# Nanobody variants against a Salinicoccus protein-disulfide isomerase

A phenylalanine on a helix, with a glutamate right beside it, marked this site on the Salinicoccus protein-disulfide isomerase. It offered a binder both an oily surface to cover and negative charge to accommodate. All structures and outcomes here were computed rather than measured, and real binding may differ.

The target, possibly one domain of the protein: MSNEVKHLVLGSDEAETTIESYINIGCPFCSTYIKVIDEIYAPYIESGKIKHVIKHVDRTNGALLKGTVAATYLNYDEPEKAYKDMKKLLETRPEWTGSFEETLMKLEALDLVEQVGQAGRTREILAEAAERGVRVVPTVFIDGEKFDFPVKGEDAEIAEAFKTKLESL

The starting nanobody: EVQLVESGGGLVQPGRSLTLSCAASGSTLSTDPMGWYRQAPGKQRELVAAIMGYLTFYADSVKGRFTISRDNAKNSIYLQMNSLRPEDTALYYCARFVRLSTKPWYWGQGTQVTVSS

Co-folded model of the target and the binder:
Amino acid sequence: MSNEVKHLVLGSDEAETTIESYINIGCPFCSTYIKVIDEIYAPYIESGKIKHVIKHVDRTNGALLKGTVAATYLNYDEPEKAYKDMKKLLETRPEWTGSFEETLMKLEALDLVEQVGQAGRTREILAEAAERGVRVVPTVFIDGEKFDFPVKGEDAEIAEAFKTKLESL
Amino acid sequence: EVQLVESGGGLVQPGRSLTLSCAASGSTLSTDPMGWYRQAPGKQRELVAAIMGYLTFYADSVKGRFTISRDNAKNSIYLQMNSLRPEDTALYYCARFVRLSTKPWYWGQGTQVTVSS
């Protein structure tokens, strides 16, 4: 049957706007990005105007390695729960990114289990990221075009960038 | 009931190779995270390599020289160590995280690797 790779997707397939977020759960800038946009995207997702596709990028260093591990414990067949668990992991990063032991204990405390069959999705995300010039996380595309925002800015600066963009659509 | 038995350590000259084995008893290893750690005298235990599902990870100091693998049929993991250096000298431990346990890691007794001229 289909070899189609399943991503973490929130919102309607009928949405006119697609936002793609390349992130790693161990990344502090990704934590800030998700925190800021969560409430901003919510009404657009609920109304069916936006589909949000979240793509977890494998990394091998430090806290990002632990974020790579954590991403393999999210069940995309239950996308709302997977997103909720992802947010909790991002919010609590200092608690679990210090060692493999802490990471695995956190995942167990959230009652998460490793998902099977993810190698194809991971390879596709890495190949796509390379082709699209994604060198850092977070990187965001809106309707196929990279959206530049103040990744290292204050929460309010990031929020204003996204509010302005979404209101212009 | 989970026991880990390491083997394959020994004394070798710099530049040579060794293969470490870790056999698990009890439940099946298939998806449990497992890894190799090492501890040199006077130093903290450090991760050398880990295998978690499809993911393999290596300490920077061993990348390109060491390879971790898993054989689920034999309930075992392996560490192939090539181009050994004196600084690889350490007691090597196999470790396993068993989901059904309140303790995230089970440790073997260790196998000594000594790299010396």

That phenylalanine was target F100, and binder L47, A50, M52 and F57 gathered around it. Numbering ran sequentially along each chain, with no antibody scheme. CDR2 also covered target L65, T68 and V69, while CDR3 lay along target E101, L104, M105 and E108. Each step made substitutions in the best binder so far, the parent.

Step 1. F57I/F97R replaced two phenylalanines: one in CDR2, resting on target L65, V69 and F100, and one in CDR3, against target L104 and E108. In predicted binding, the pair improved on the start and became the parent. I57 kept target L65 and F100 but gave up V69, while R97 kept both partners and added a salt bridge to E108. Pairing that charge probably helped, although the two substitutions were not separated.

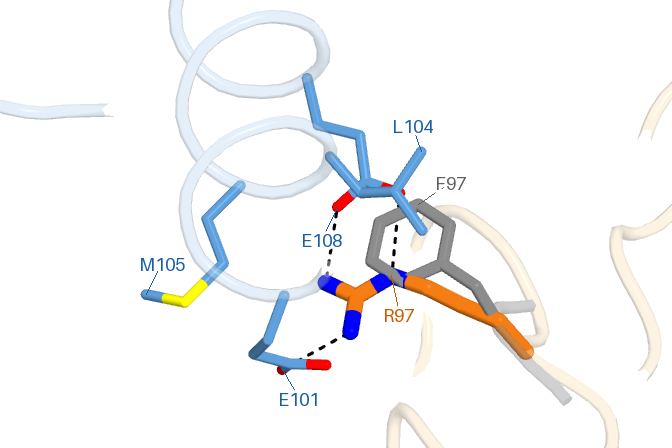
F97R, with the old side chain in gray, the new one in orange, and target E101, L104, M105 and E108 in blue. Throughout, dashed lines are the polar contacts of just the one model drawn; the text counts only contacts that most of the models share.

Step 2. Here we examined W105Y, at a CDR3 tryptophan that lay against target E101 and L104. Predicted binding was greatly diminished, and the parent stayed. The variant could not be placed reliably on the target. Perhaps tyrosine's single ring covered too little of the helix.

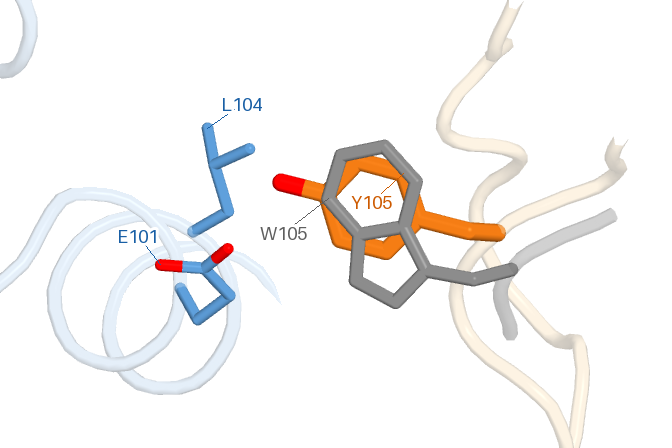
W105Y beside target E101 and L104.

Step 3. I57W/W105N enlarged the CDR2 residue touching target L65 and F100 and shrank the CDR3 residue touching target E101 and L104. The computed verdict: probably a much worse binder, so it was dropped. No trustworthy arrangement emerged. Crowding at binder 57, lost aromatic surface at 105, or both could have been responsible.

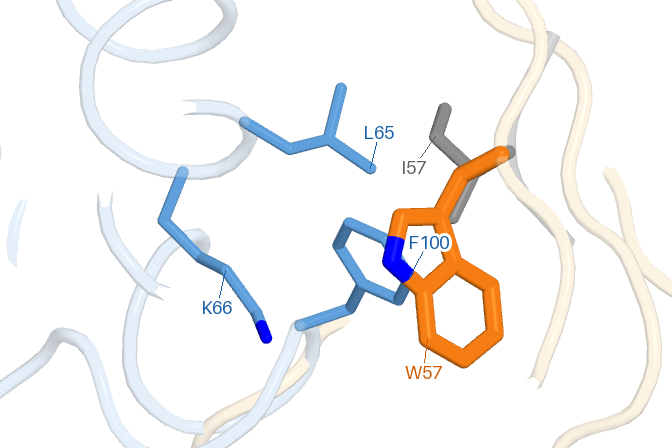
I57W, laid onto the parent's pose, with target L65, K66 and F100.

Step 4. M52Y altered a CDR2 methionine that reached target V69 and L104. When the binder carried it, expected affinity fell sharply, and methionine was retained. The binding position became uncertain, possibly because a rigid ring could not fit where a flexible chain had.

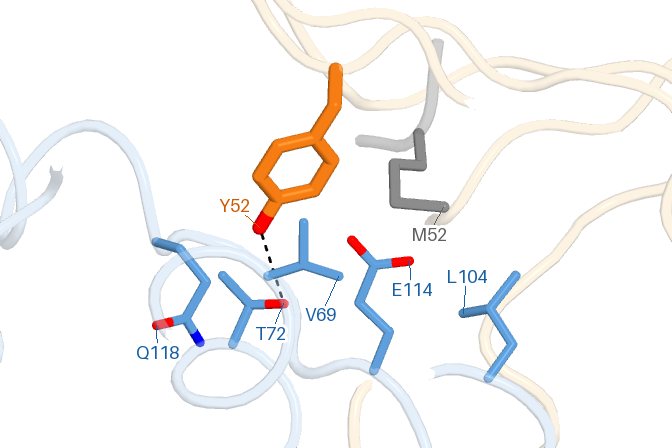
M52Y among target V69, T72, L104, E114 and Q118.

Step 5. L55F changed the CDR2 leucine seated on target T68 and V69. In terms of modelled binding, it was a large setback from the parent and was discarded. No convincing complex formed. Both side chains were hydrophobic, so size or shape was the likelier difficulty.

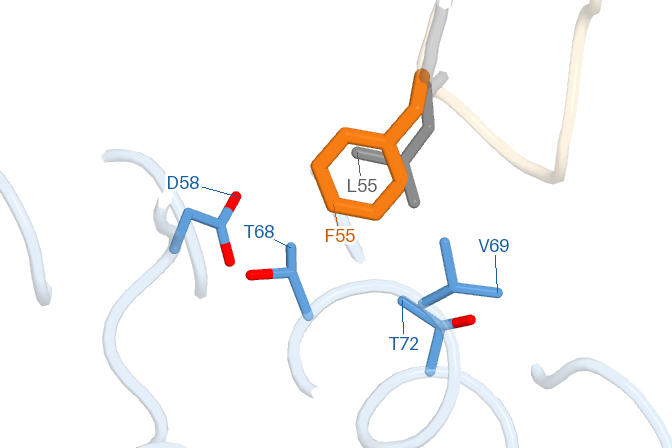
L55F with target D58, T68, V69 and T72.

Step 6. Next we examined Y54H/R97V. In CDR2, Y54 had hydrogen-bonded to target D58 and touched T72, Q118, A119 and T122; binder R97 had met target L104 and paired with E108. Predicted binding was much weakened, leaving the parent in place. The new contacts were unresolved. Valine could not form the salt bridge, but the histidine may also have contributed.

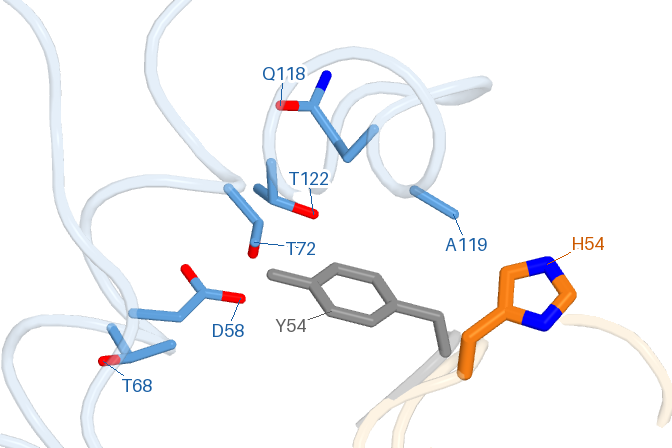
Y54H, laid onto the parent's pose, with target D58, T68, T72, Q118, A119 and T122.

Step 7. Y54H/R97Y revisited the same tyrosine by target D58 and the same arginine by target E108, now putting a ring at binder 97. The prediction: probably a far poorer binder, and it was set aside. Again there was no dependable placement. A larger residue at 97 had not rescued the pair, which pointed to the missing charge, the histidine, or both.

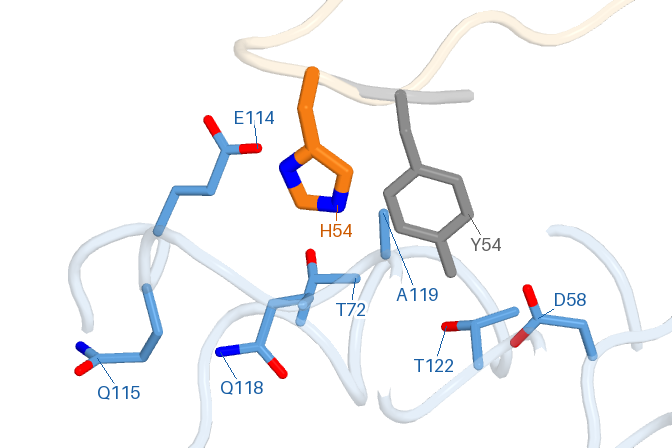
Y54H near target D58, T72, E114, Q115, Q118, A119 and T122.

Step 8. W105F substituted a plain benzene ring for the indole lying on target E101 and L104. With it, expected affinity dropped steeply, so the parent stood. The binder found no settled position. Together with the tyrosine result, this suggested that being aromatic was not enough here.

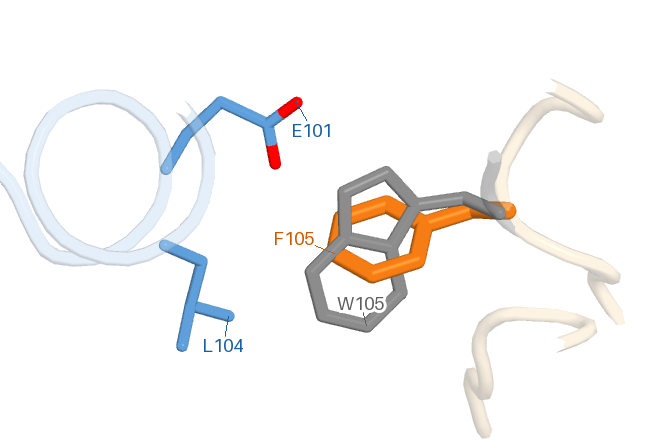
W105F, laid onto the parent's pose, with target E101 and L104.

Step 9. G53I added a branched side chain to a CDR2 glycine that only grazed target E114. For predicted binding, this was an improvement, and it became the parent. The backbones of binder I53 and Y54 now hydrogen-bonded to target E114, and Y54 left target D58 and T72 for E114 and Q115. Binder M52 lost target L104. Since the new bonds came from the backbone, isoleucine may have helped by restricting the loop to a suitable shape.

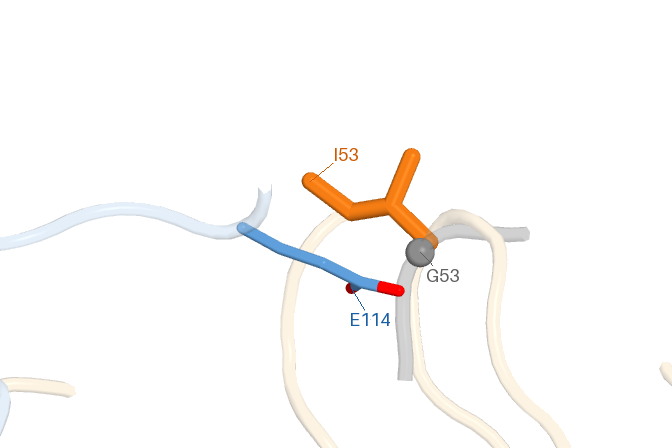
G53I by target E114, with the old binder laid onto the new pose.

Step 10. Here W105Y was examined in the new parent, whose tryptophan touched target F100, E101 and L104 and hydrogen-bonded to E101. Modelled binding was severely reduced, and tryptophan stayed. No reliable complex appeared. Tyrosine could also donate a hydrogen bond, but presumably lacked the indole's geometry and breadth.

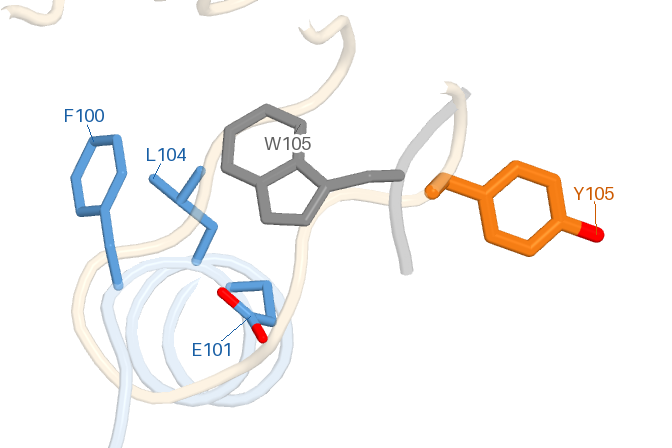
W105Y, laid onto the parent's pose, with target F100, E101 and L104.

Step 11. I53P/W105F changed the residue whose backbone bonded to target E114, along with the tryptophan on target F100, E101 and L104. The computed reading: probably a much weaker binder, not carried forward. Its position was undetermined. Proline lacked a backbone NH and phenylalanine a ring donor; since W105F alone had fared badly, proline's share was unknown.

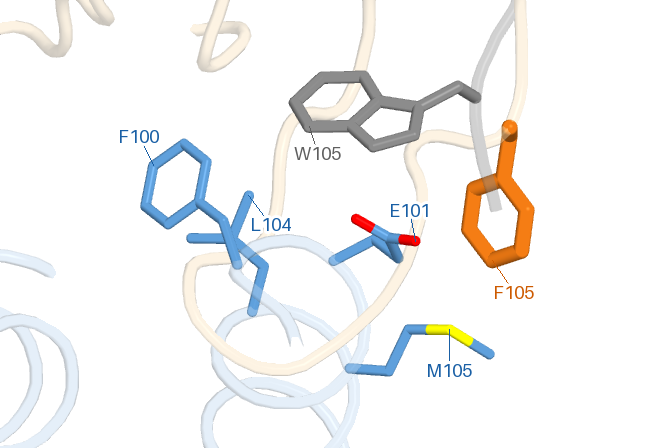
W105F, laid onto the parent's pose, with target F100, E101, L104 and M105.

Step 12. R99T replaced a CDR3 arginine that leaned on target E108, formed a salt bridge with D111 and hydrogen-bonded to the L112 backbone. Once the binder carried it, predicted affinity fell a long way, and the parent remained. The variant had no clear placement. A short, neutral threonine probably could neither reach that loop nor complement its charge.

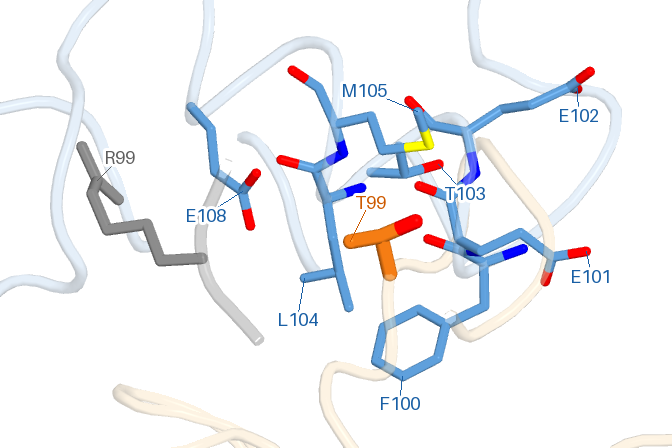
R99T, laid onto the parent's pose, with target F100 through M105 and E108.

Step 13. L100I swapped a CDR3 leucine for its isomer; the leucine had touched target E108 and bonded to it through the backbone. In predicted binding, this was a step backward, and leucine was kept. I100 made no consistent target contact. Branching closer to the backbone may have disturbed the loop shape that presented the hydrogen bond.

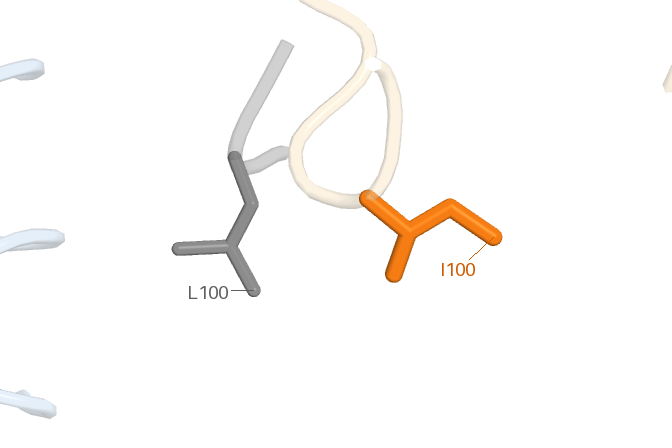
L100I, with the old binder laid onto the new pose and no target residue close enough to draw.

Step 14. We then examined Y54T, at the CDR2 tyrosine that contacted target E114, Q115 and V116, its backbone bonded to E114. Predicted binding was enhanced, and this became the parent. T54 kept the backbone bond and V116, and added another hydrogen bond to E114. Binder M52 and I53 settled against that glutamate, and M52 also reached target Y73, although binder L55 lost its backbone bond to E114 and binder I57 and W105 lost some packing. A short side chain with a hydroxyl apparently suited the glutamate.

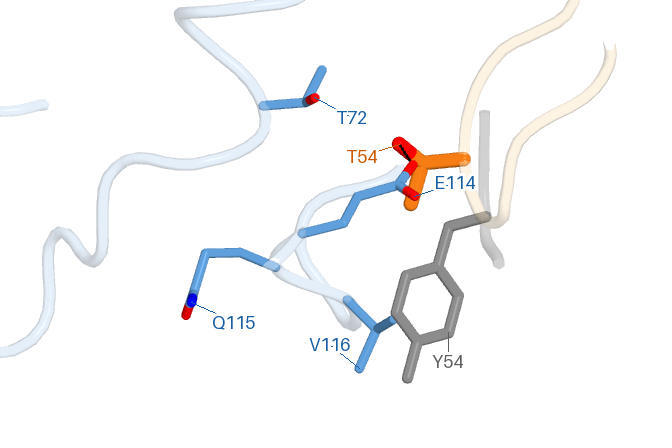
Y54T with target T72, E114, Q115 and V116.

Step 15. R97Y/T102W put two rings into CDR3. R97 had touched target L104 and M105 and paired with E108, while T102 merely brushed M105. The prediction: probably a worse binder, so the parent held. Y97 touched L104 and hydrogen-bonded to E108, W102 found no lasting partner, and binder R99 lost its salt bridge to target D111. The lost charge pairs plausibly outweighed new packing by binder Y37 and W105, though neither substitution was isolated.

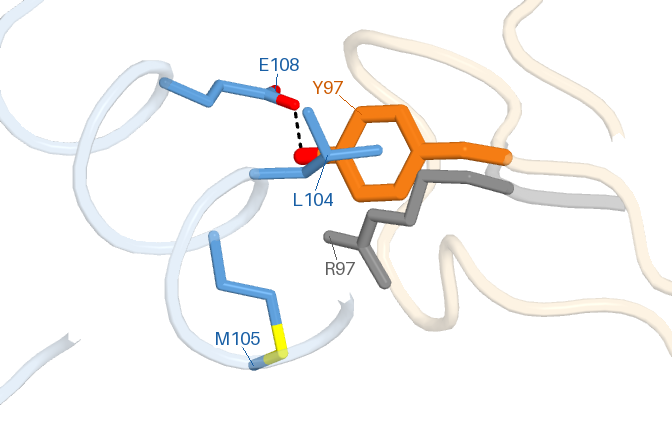
R97Y against target L104, M105 and E108.

Step 16. S30G removed the side chain of a CDR1 serine with no stable target contact. With glycine there, expected affinity fell, and serine was retained. G30 made no regular contact either. Elsewhere, binder R97 and P104 lost some packing while Y37 and W105 gained some, and these shifts did not explain the result.

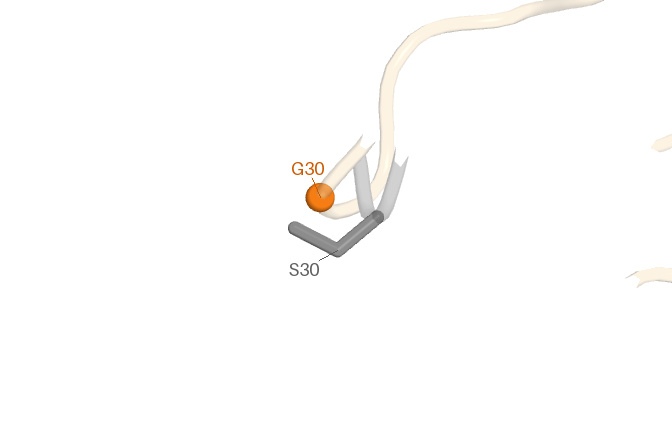
S30G, with no target residue near enough to draw.

Step 17. I53Y/T54R enlarged two CDR2 neighbors that both hydrogen-bonded to target E114 and touched V116. In modelled binding, the pair was a major retreat from the parent and was rejected. No credible arrangement resulted. Arginine might have paired with the glutamate, but bulk at either position may have kept the loop from approaching.

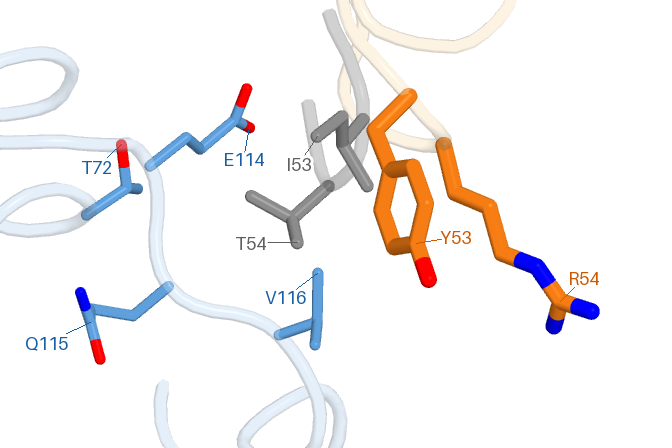
I53Y/T54R, laid onto the parent's pose, with target T72, E114, Q115 and V116.

The best design overall came from step 14 and carried G53I/Y54T/F57I/F97R. Its interface was modelled with confidence, and it was predicted to bind far better than the start.

Its sequence: EVQLVESGGGLVQPGRSLTLSCAASGSTLSTDPMGWYRQAPGKQRELVAAIMITLTIYADSVKGRFTISRDNAKNSIYLQMNSLRPEDTALYYCARRVRLSTKPWYWGQGTQVTVSS

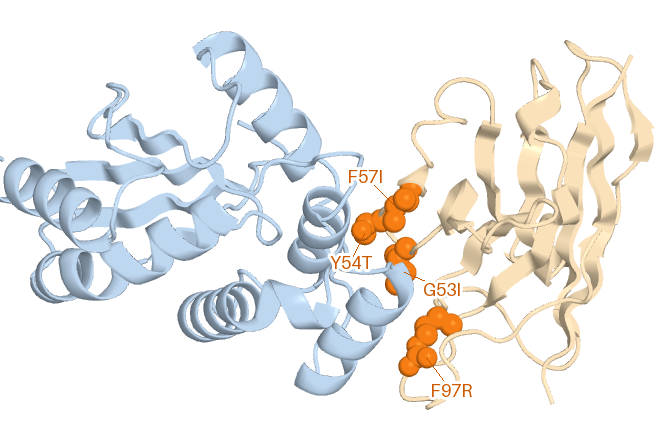
The whole final complex, with the target pale blue, the binder pale orange, and side chains that differ from the start as orange spheres.

So what did this target want? In CDR3, the predictions favored tryptophan at 105, against target F100 and E101, and arginines at 97 and 99, paired with target E108 and D111, although 97 was never changed alone. They also preferred leucine at binder 100, its backbone bonded to target E108. In CDR2, they favored isoleucine at 53 and threonine at 54, offering hydrogen bonds to target E114, with the nonaromatic, hydrophobic M52, L55 and I57 covering the patch around target L65, V69 and F100.

They argued against rings at binder 52 or 55, enlarging 53 and 54 together, smaller residues at 105, removing either arginine's charge, and even the modest-looking L100I and S30G.